# Exploring a minibinder interface, swap by swap

Our target was a cupin domain-containing protein from Parabacteroides.

Target sequence: MKEKQGLSKVEIKRVVIPQSGKAEYHLHPCSVVGHVVSGTLSFHVEGEKAQLLTGGEVFYEPKNKPILHFDNASDSEFLVFIAYYLIEECEDLIVLLPEK

Starting minibinder: QFELYLSLNSDEDIAPADLALILAEVSAQVRALDEDERSGVGEITVESLDGEYVYRATLYFYRDDDDPNVWYVRLDIYREELQ

Computed backbone of the complex, before any changes:
């Protein structure tokens, strides 16, 4: 059985990005959904519109889509968000991409 | 940080953004248990992100016998159009 009897696994992470912090260029082999707890997220999925998200707002990182940036847009506040990794047959949760 | 093994029973597909809102509520209810509690039952009411639907569900969850960071969650969910 690749899954436990019809159950899907969700891994939940609370992440903090310090002022002006930037995530590395990446993608996720399994989709991620999440929301901002506090602060301001600058977020851009390749092929979609860039977004600026604040507390309570939702983000979606589709599997295998490059995330062009996932940054704390504030130079004065921490960014706190919760990520829900929707686990399927992926071996890694995140893959760092080479810079252009 | 913890893991859920989720059984989600729904007649309708749930858009990823709506799933984020639902999972946030699931996580909140699981985290609200006292440390010595091993299971719970809850109710969820979550408006869809676009405001067209409301999701209603019964939530059943229990902690794994061996790993305190792992929970099993059953979610019986349906949606209704908002008027």
């Amino acid at each position: 059985m690749k899954e436990k009897q019809g159950l899907s696994k969700v891994e939940i992470k609370r992440v903090v990005i310090p002022q002006s912090g930037k995530a590395e260029y990446h993608l996720h082999p399994c989709s991620v959904v999440g929301h901002v707890v506090s602060g301001t997220l600058s977020f851009h999925v390749e092929g979609e519109k860039a977004q600026l998200l604040t507390g309570g707002e939702v983000f979606y990182e589709p599997k295998n889509k490059p995330i062009l940036h996932f940054d704390n847009a504030s130079d004065s506040e921490f960014l706190v968000f919760i990520a829900y990794y929707l686990i399927e047959e992926c071996e890694d949760l995140i893959v760092l991409l080479p810079e252009k | 940080q913890f893991e859920l093994y989720l059984s989600l029973n729904s007649d309708e597909d749930i858009a990823p953004a709506d799933l984020a809102l639902i999972l946030a509520e699931v996580s909140a209810q699981v985290r609200a248990l006292d440390e010595d509690e091993r299971s719970g039952v809850g109710e969820i009411t979550v408006e869809s992100l676009d405001g067209e639907y409301v999701y209603r569900a019964t939530l059943y969850f229990y902690r794994d016998d061996d790993d305190p960071n792992v929970w099993y969650v059953r979610l019986d969910i349906y949606r209704e159009e908002l008027q």

Every structure here was predicted, and every effect came from comparing modelled interfaces, so nothing was measured.

## 1. L4Q

We began with L4Q in the binder's first strand, a swap that was predicted to be harmful. Leucine had made a backbone hydrogen bond with target V10 and rested against target I12. Glutamine kept both interactions, although elsewhere binder Y72 lost touch with target L7.

Why would that be worse? Probably because a polar amide is a poorer neighbor for isoleucine than a hydrocarbon is. The starting design remained our template, the best design so far and the basis for the next variant.

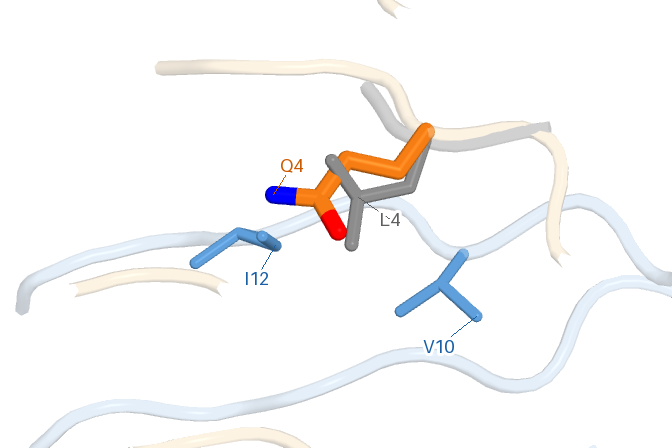
The L4Q swap, with the old side chain in gray, the new one in orange, and target V10 and I12 in blue. Throughout, dashed lines are the polar contacts of just the one model drawn; some don't hold up in repeat predictions, and the text doesn't count them.

## 2. L23Y

In the binder's first helix, L23Y was computed to be unfavorable. Leucine had leaned on target Y84, while tyrosine reached target V10 and L86 as well. Binder L6 also gained contact with target V10, but binder L19 lost its hold on target L86.

So touching more of the target did not guarantee a better interface. The rigid ring may have crowded a spot that leucine already fitted well. We kept L23.

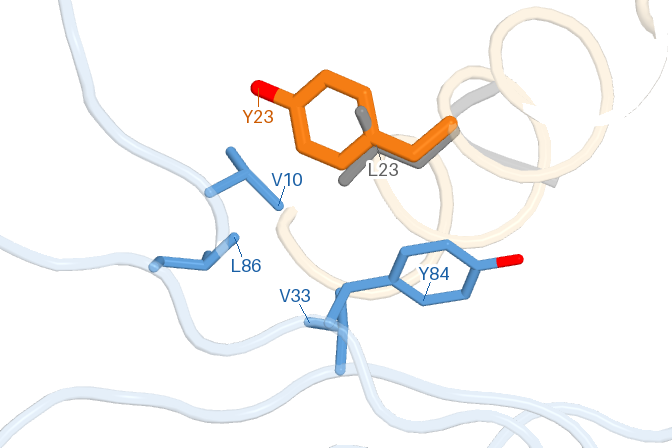
L23Y beside target V10, V33, Y84 and L86.

## 3. E3I

With E3I, back on the first strand, the modelled interface improved. Glutamate had lain against target K9 and formed a salt bridge with it, but had also sat near the negative charge of target E11. Isoleucine kept the contact with K9 and shed both charge interactions.

Relief from repulsion plausibly outweighed the lost salt bridge, and the preference of beta-branched residues for strands may have helped. This variant became the template.

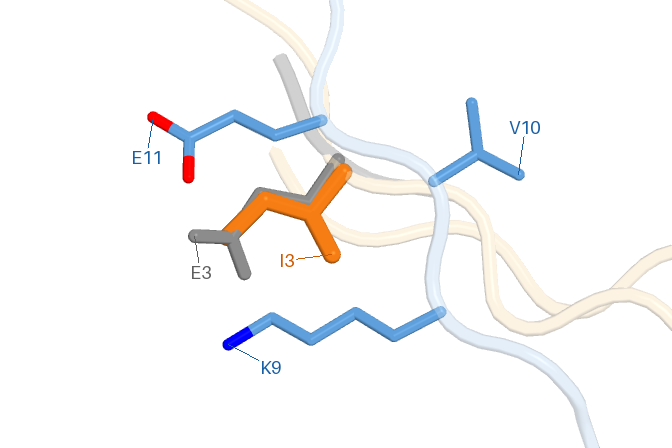
E3I alongside target K9, V10 and E11.

## 4. Q1S

At the tip of the same strand, Q1S was predicted to be harmless. In the template, glutamine only grazed target I12 and K13, whereas serine settled against target E11. Trading one polar side chain for another at the end of the chain apparently mattered little, and the template kept Q1.

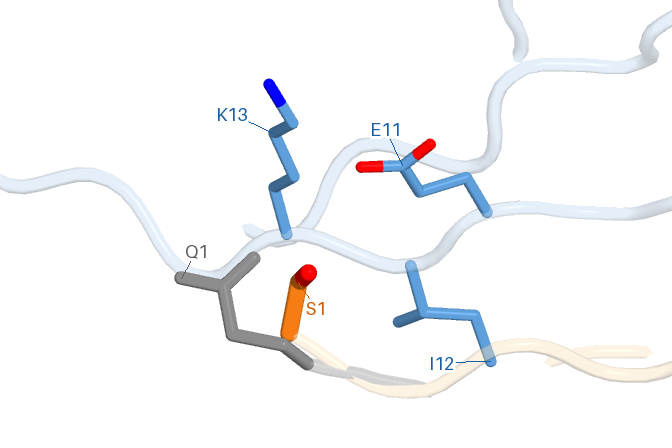
Q1S near target E11, I12 and K13.

## 5. S7M

Farther along the strand, S7M made no real difference to the calculation. Serine had just brushed target L7, and methionine did no more, despite its length. A hydrophobic side chain generally needs a surface to bury itself against, and this one seemed to find little. We left S7 in place.

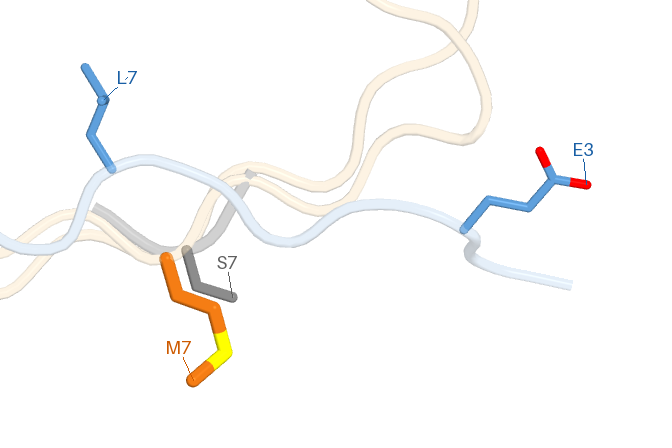
S7M with target E3 and L7.

## 6. A17L

A17L, in the first helix, was predicted to improve binding. Alanine had scarcely reached target V58. Leucine extended across target V58, F59 and Y60, a stretch of aliphatic and aromatic residues.

The likely explanation was that the longer side chain covered nonpolar surface that a methyl group had left open. We carried L17 forward together with I3.

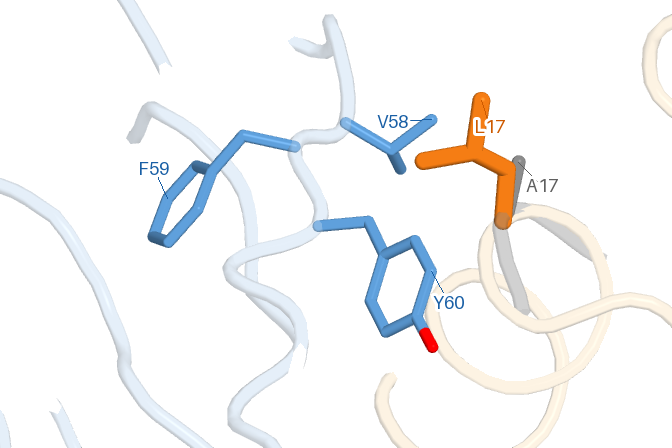
A17L next to target V58, F59 and Y60.

## 7. F2W

The first-strand swap F2W was computed to be neutral. Both phenylalanine and tryptophan formed a backbone hydrogen bond with target I12 and nestled against that residue. The larger ring found no new partner, which suggested that phenylalanine already covered what was available. The template retained F2.

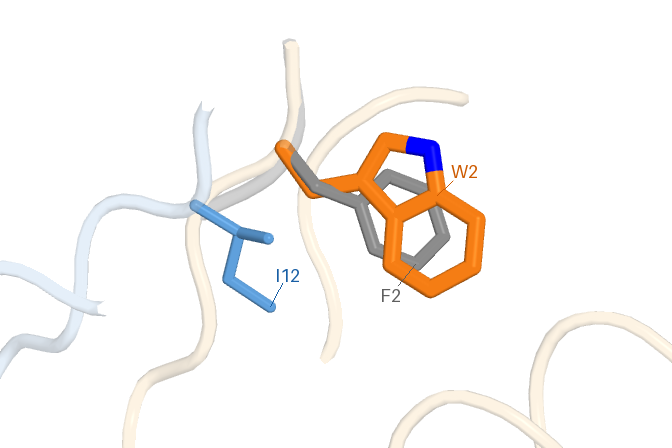
F2W beside target I12.

## 8. L8K

With L8K, toward the end of the first strand, the modelled interface held steady. Neither leucine nor lysine made a lasting contact with the target in this comparison, which probably explained why a charge was tolerated. Binder Y72 picked up a contact with target L7, to no evident benefit, and we did not keep the swap.

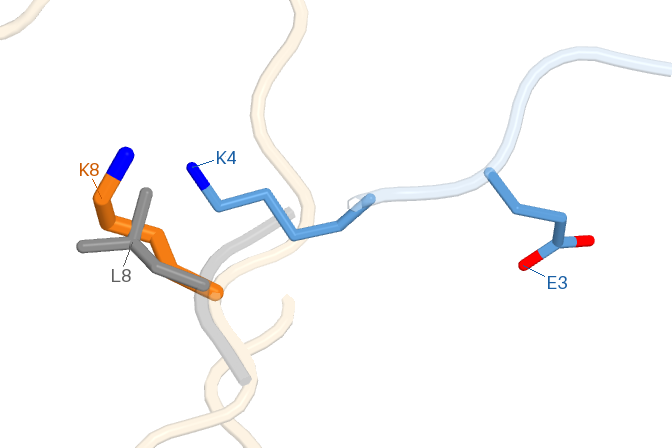
L8K with target E3 and K4.

## 9. R31A

R31A, in the first helix, was neither favored nor disfavored by the calculation. Arginine had only skimmed target I12, and alanine had no consistent partner. A contact appeared between binder D13 and target K2, but overall the long, charged side chain looked dispensable. The template stayed as it was.

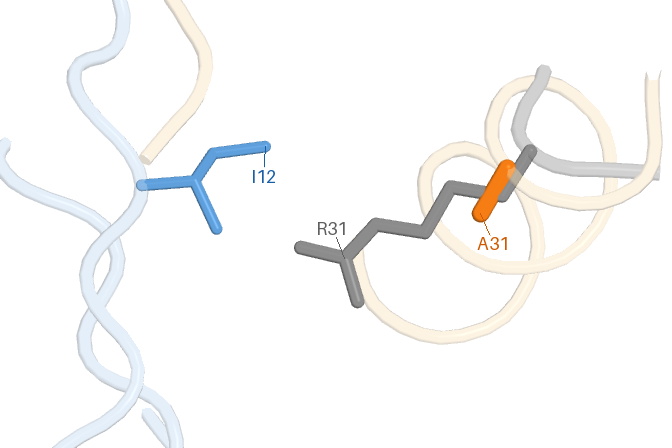
R31A with target I12.

## 10. L6I

Next came L6I in the first strand, which was predicted to be harmless. Isoleucine preserved leucine's backbone hydrogen bond with target S8 and added a contact with target V10. That addition brought no clear gain, perhaps because the two isomers offered much the same nonpolar bulk. We stayed with L6.

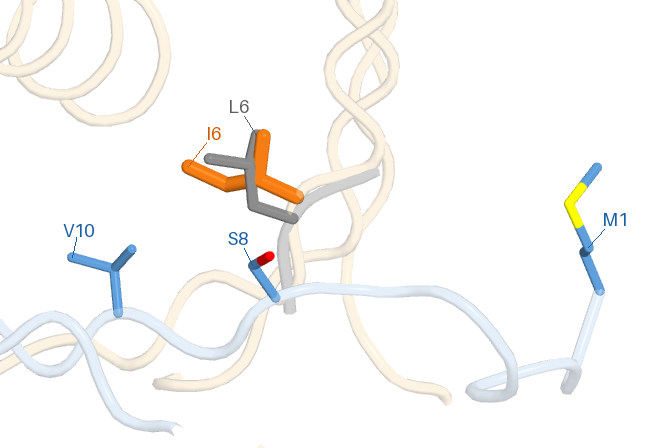
L6I among target M1, S8 and V10.

## 11. L23A

When we returned to the first helix with L23A, the modelled interface deteriorated sharply. Alanine touched target V10, but leucine's contact with target Y84 was gone.

The changes spread along the helix. Binder L17 lost target V58 and F59 while gaining V33, and binder A20 also lost target V58. A new contact from binder A24 to target Y84 and a hydrogen bond from binder Q1 to target E11 did not compensate.

Recall that tyrosine had also been unfavorable here. Together, the two variants suggested that leucine had the size and shape to seat the helix on this hydrophobic surface. L23 stayed.

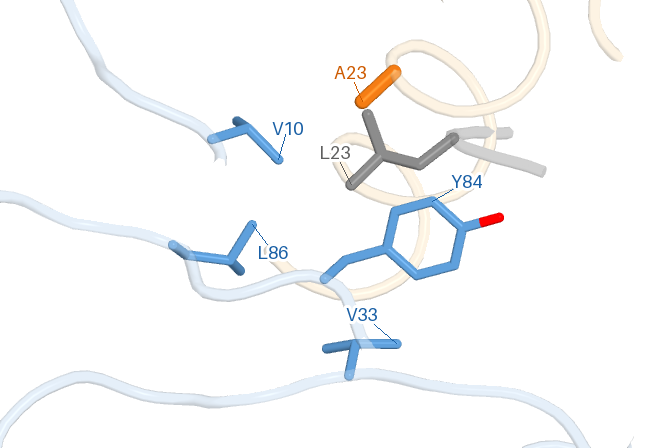
L23A with target V10, V33, Y84 and L86.

## 12. R31E

Reversing a charge in the first helix, R31E, was computed to be neutral. The faint contact between arginine and target I12 disappeared, and glutamate found nothing stable to replace it. Positive, neutral and negative side chains had now fared alike here, so this position seemed peripheral to the interface. The template kept R31.

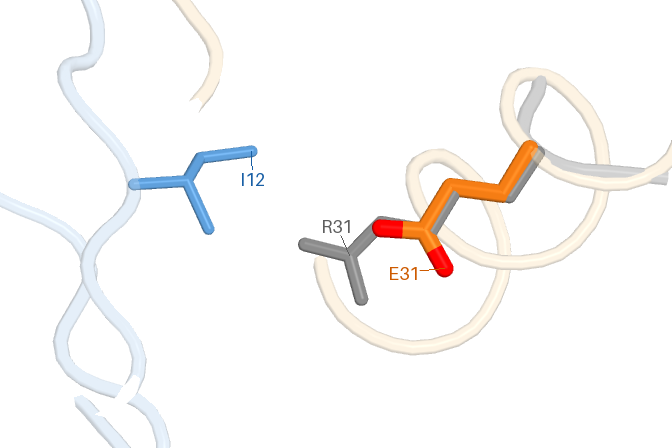
R31E with target I12.

## 13. L17F

L17F, also in the first helix, was disfavored by the calculation. Phenylalanine met target V58, F59 and Y60 just as leucine had, so the contacts did not explain the result.

One possibility was that a flat, rigid ring fitted the patch less snugly than a branched chain. With alanine apparently too short, leucine was the best of the residues tried here, and it stayed in the template.

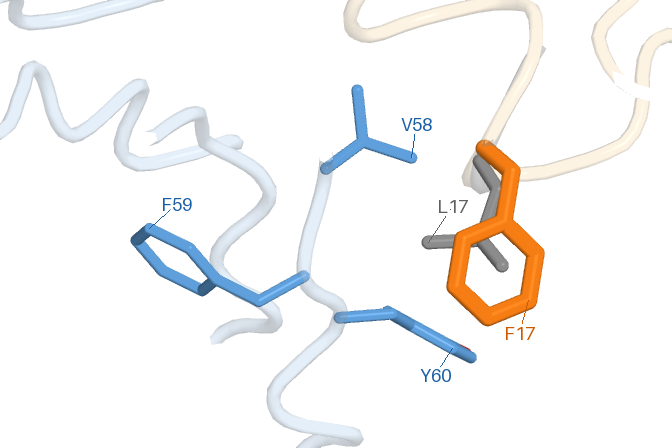
L17F against target V58, F59 and Y60.

## 14. S27Y

Farther along that helix, S27Y was predicted to be helpful. Serine had made only glancing contact with target I12 and Y84. Tyrosine lay against both and reached target I82 too.

Its ring probably covered a hydrophobic patch that the small, polar serine could not fill. As with A17L, the gain came from enlarging a small residue that fell just short of nonpolar surface. Y27 joined I3 and L17 in the template.

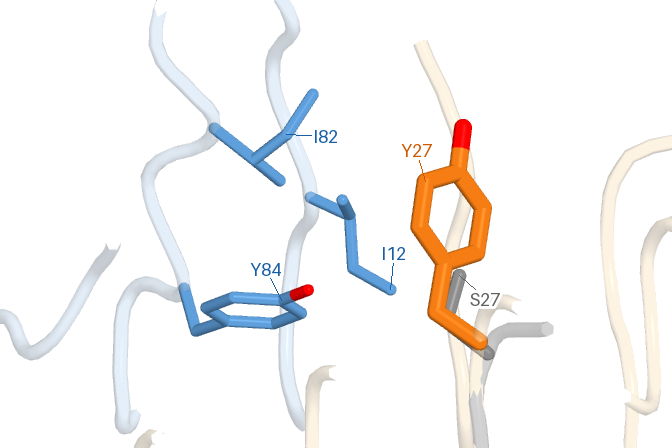
S27Y beside target I12, I82 and Y84.

## 15. E12R

In a binder loop, E12R left the modelled interface essentially unchanged. Neither glutamate nor arginine engaged the target persistently, so the reversed charge presumably had little to act on. We did not carry it forward.

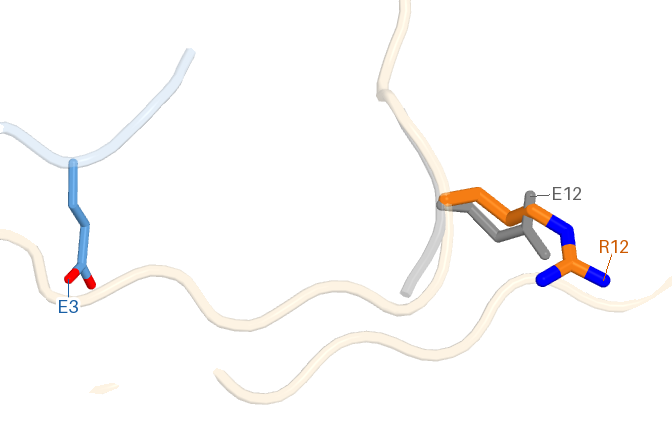
E12R with target E3.

## 16. P16A

Near the start of the first helix, P16A was predicted to be harmless. Proline had sat against target Y60, and alanine did likewise. A small nonpolar side chain seemed sufficient, with no special need for the proline ring. The template retained P16.

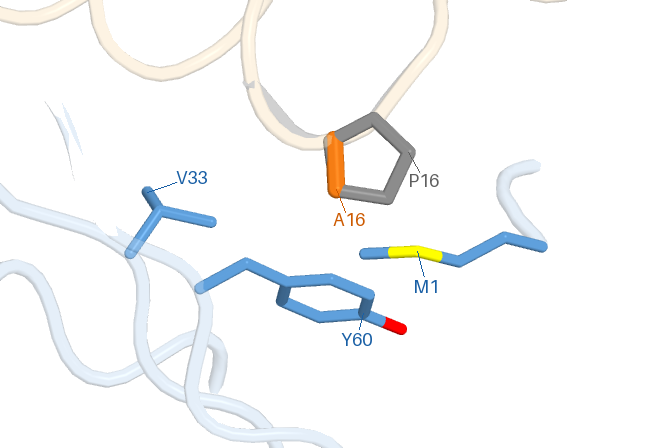
P16A with target M1, V33 and Y60.

## 17. N9D

N9D, at the end of the first strand, was computed to be neutral. Asparagine had lightly brushed target K4. You might have expected aspartate to form a salt bridge with that lysine, but it made no steady contact, perhaps because K4 lay in a loop near the target's terminus. We kept N9.

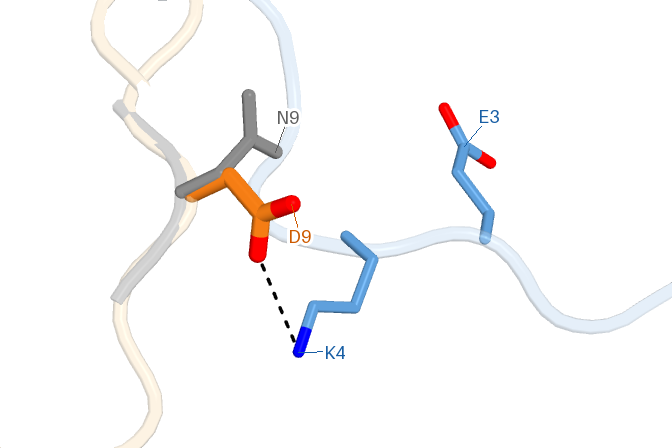
N9D with target E3 and K4.

## What this target wanted from a binder

The best design combined E3I, A17L and S27Y. Its interface was predicted with confidence and was computed to be far more favorable than that of the starting design.

Final sequence: QFILYLSLNSDEDIAPLDLALILAEVYAQVRALDEDERSGVGEITVESLDGEYVYRATLYFYRDDDDPNVWYVRLDIYREELQ

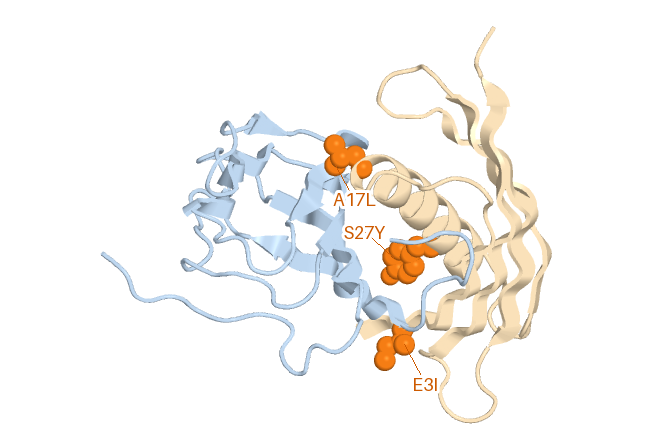
The final complex, with the target in pale blue, the binder in pale orange, and the side chains from E3I, A17L and S27Y as orange spheres.

The predictions favored a binder that paired a strand with the target and laid a helix over its hydrophobic surface. Along the strand, binder F2, L4 and L6 made backbone hydrogen bonds with target I12, V10 and S8, respectively. Side chains mattered too: leucine was preferred to polar glutamine at binder position 4, and isoleucine to glutamate at position 3, close to target E11. Tryptophan at binder position 2 and isoleucine at position 6 were tolerated.

On the binder's helix, the calculation favored leucine at 17 against target V58, F59 and Y60, leucine at 23 against target Y84, and tyrosine at 27 against target I12, I82 and Y84. The swaps tried at binder positions 1, 7, 8, 9, 12, 16 and 31 made little difference.

What did the predictions argue against? Above all, shrinking binder L23 to alanine, and also placing tyrosine at 23, phenylalanine at 17, glutamine at 4 or an acid at 3. They favored enlarging small helix residues that fell short of a hydrophobic patch, while preserving the leucines that already fitted.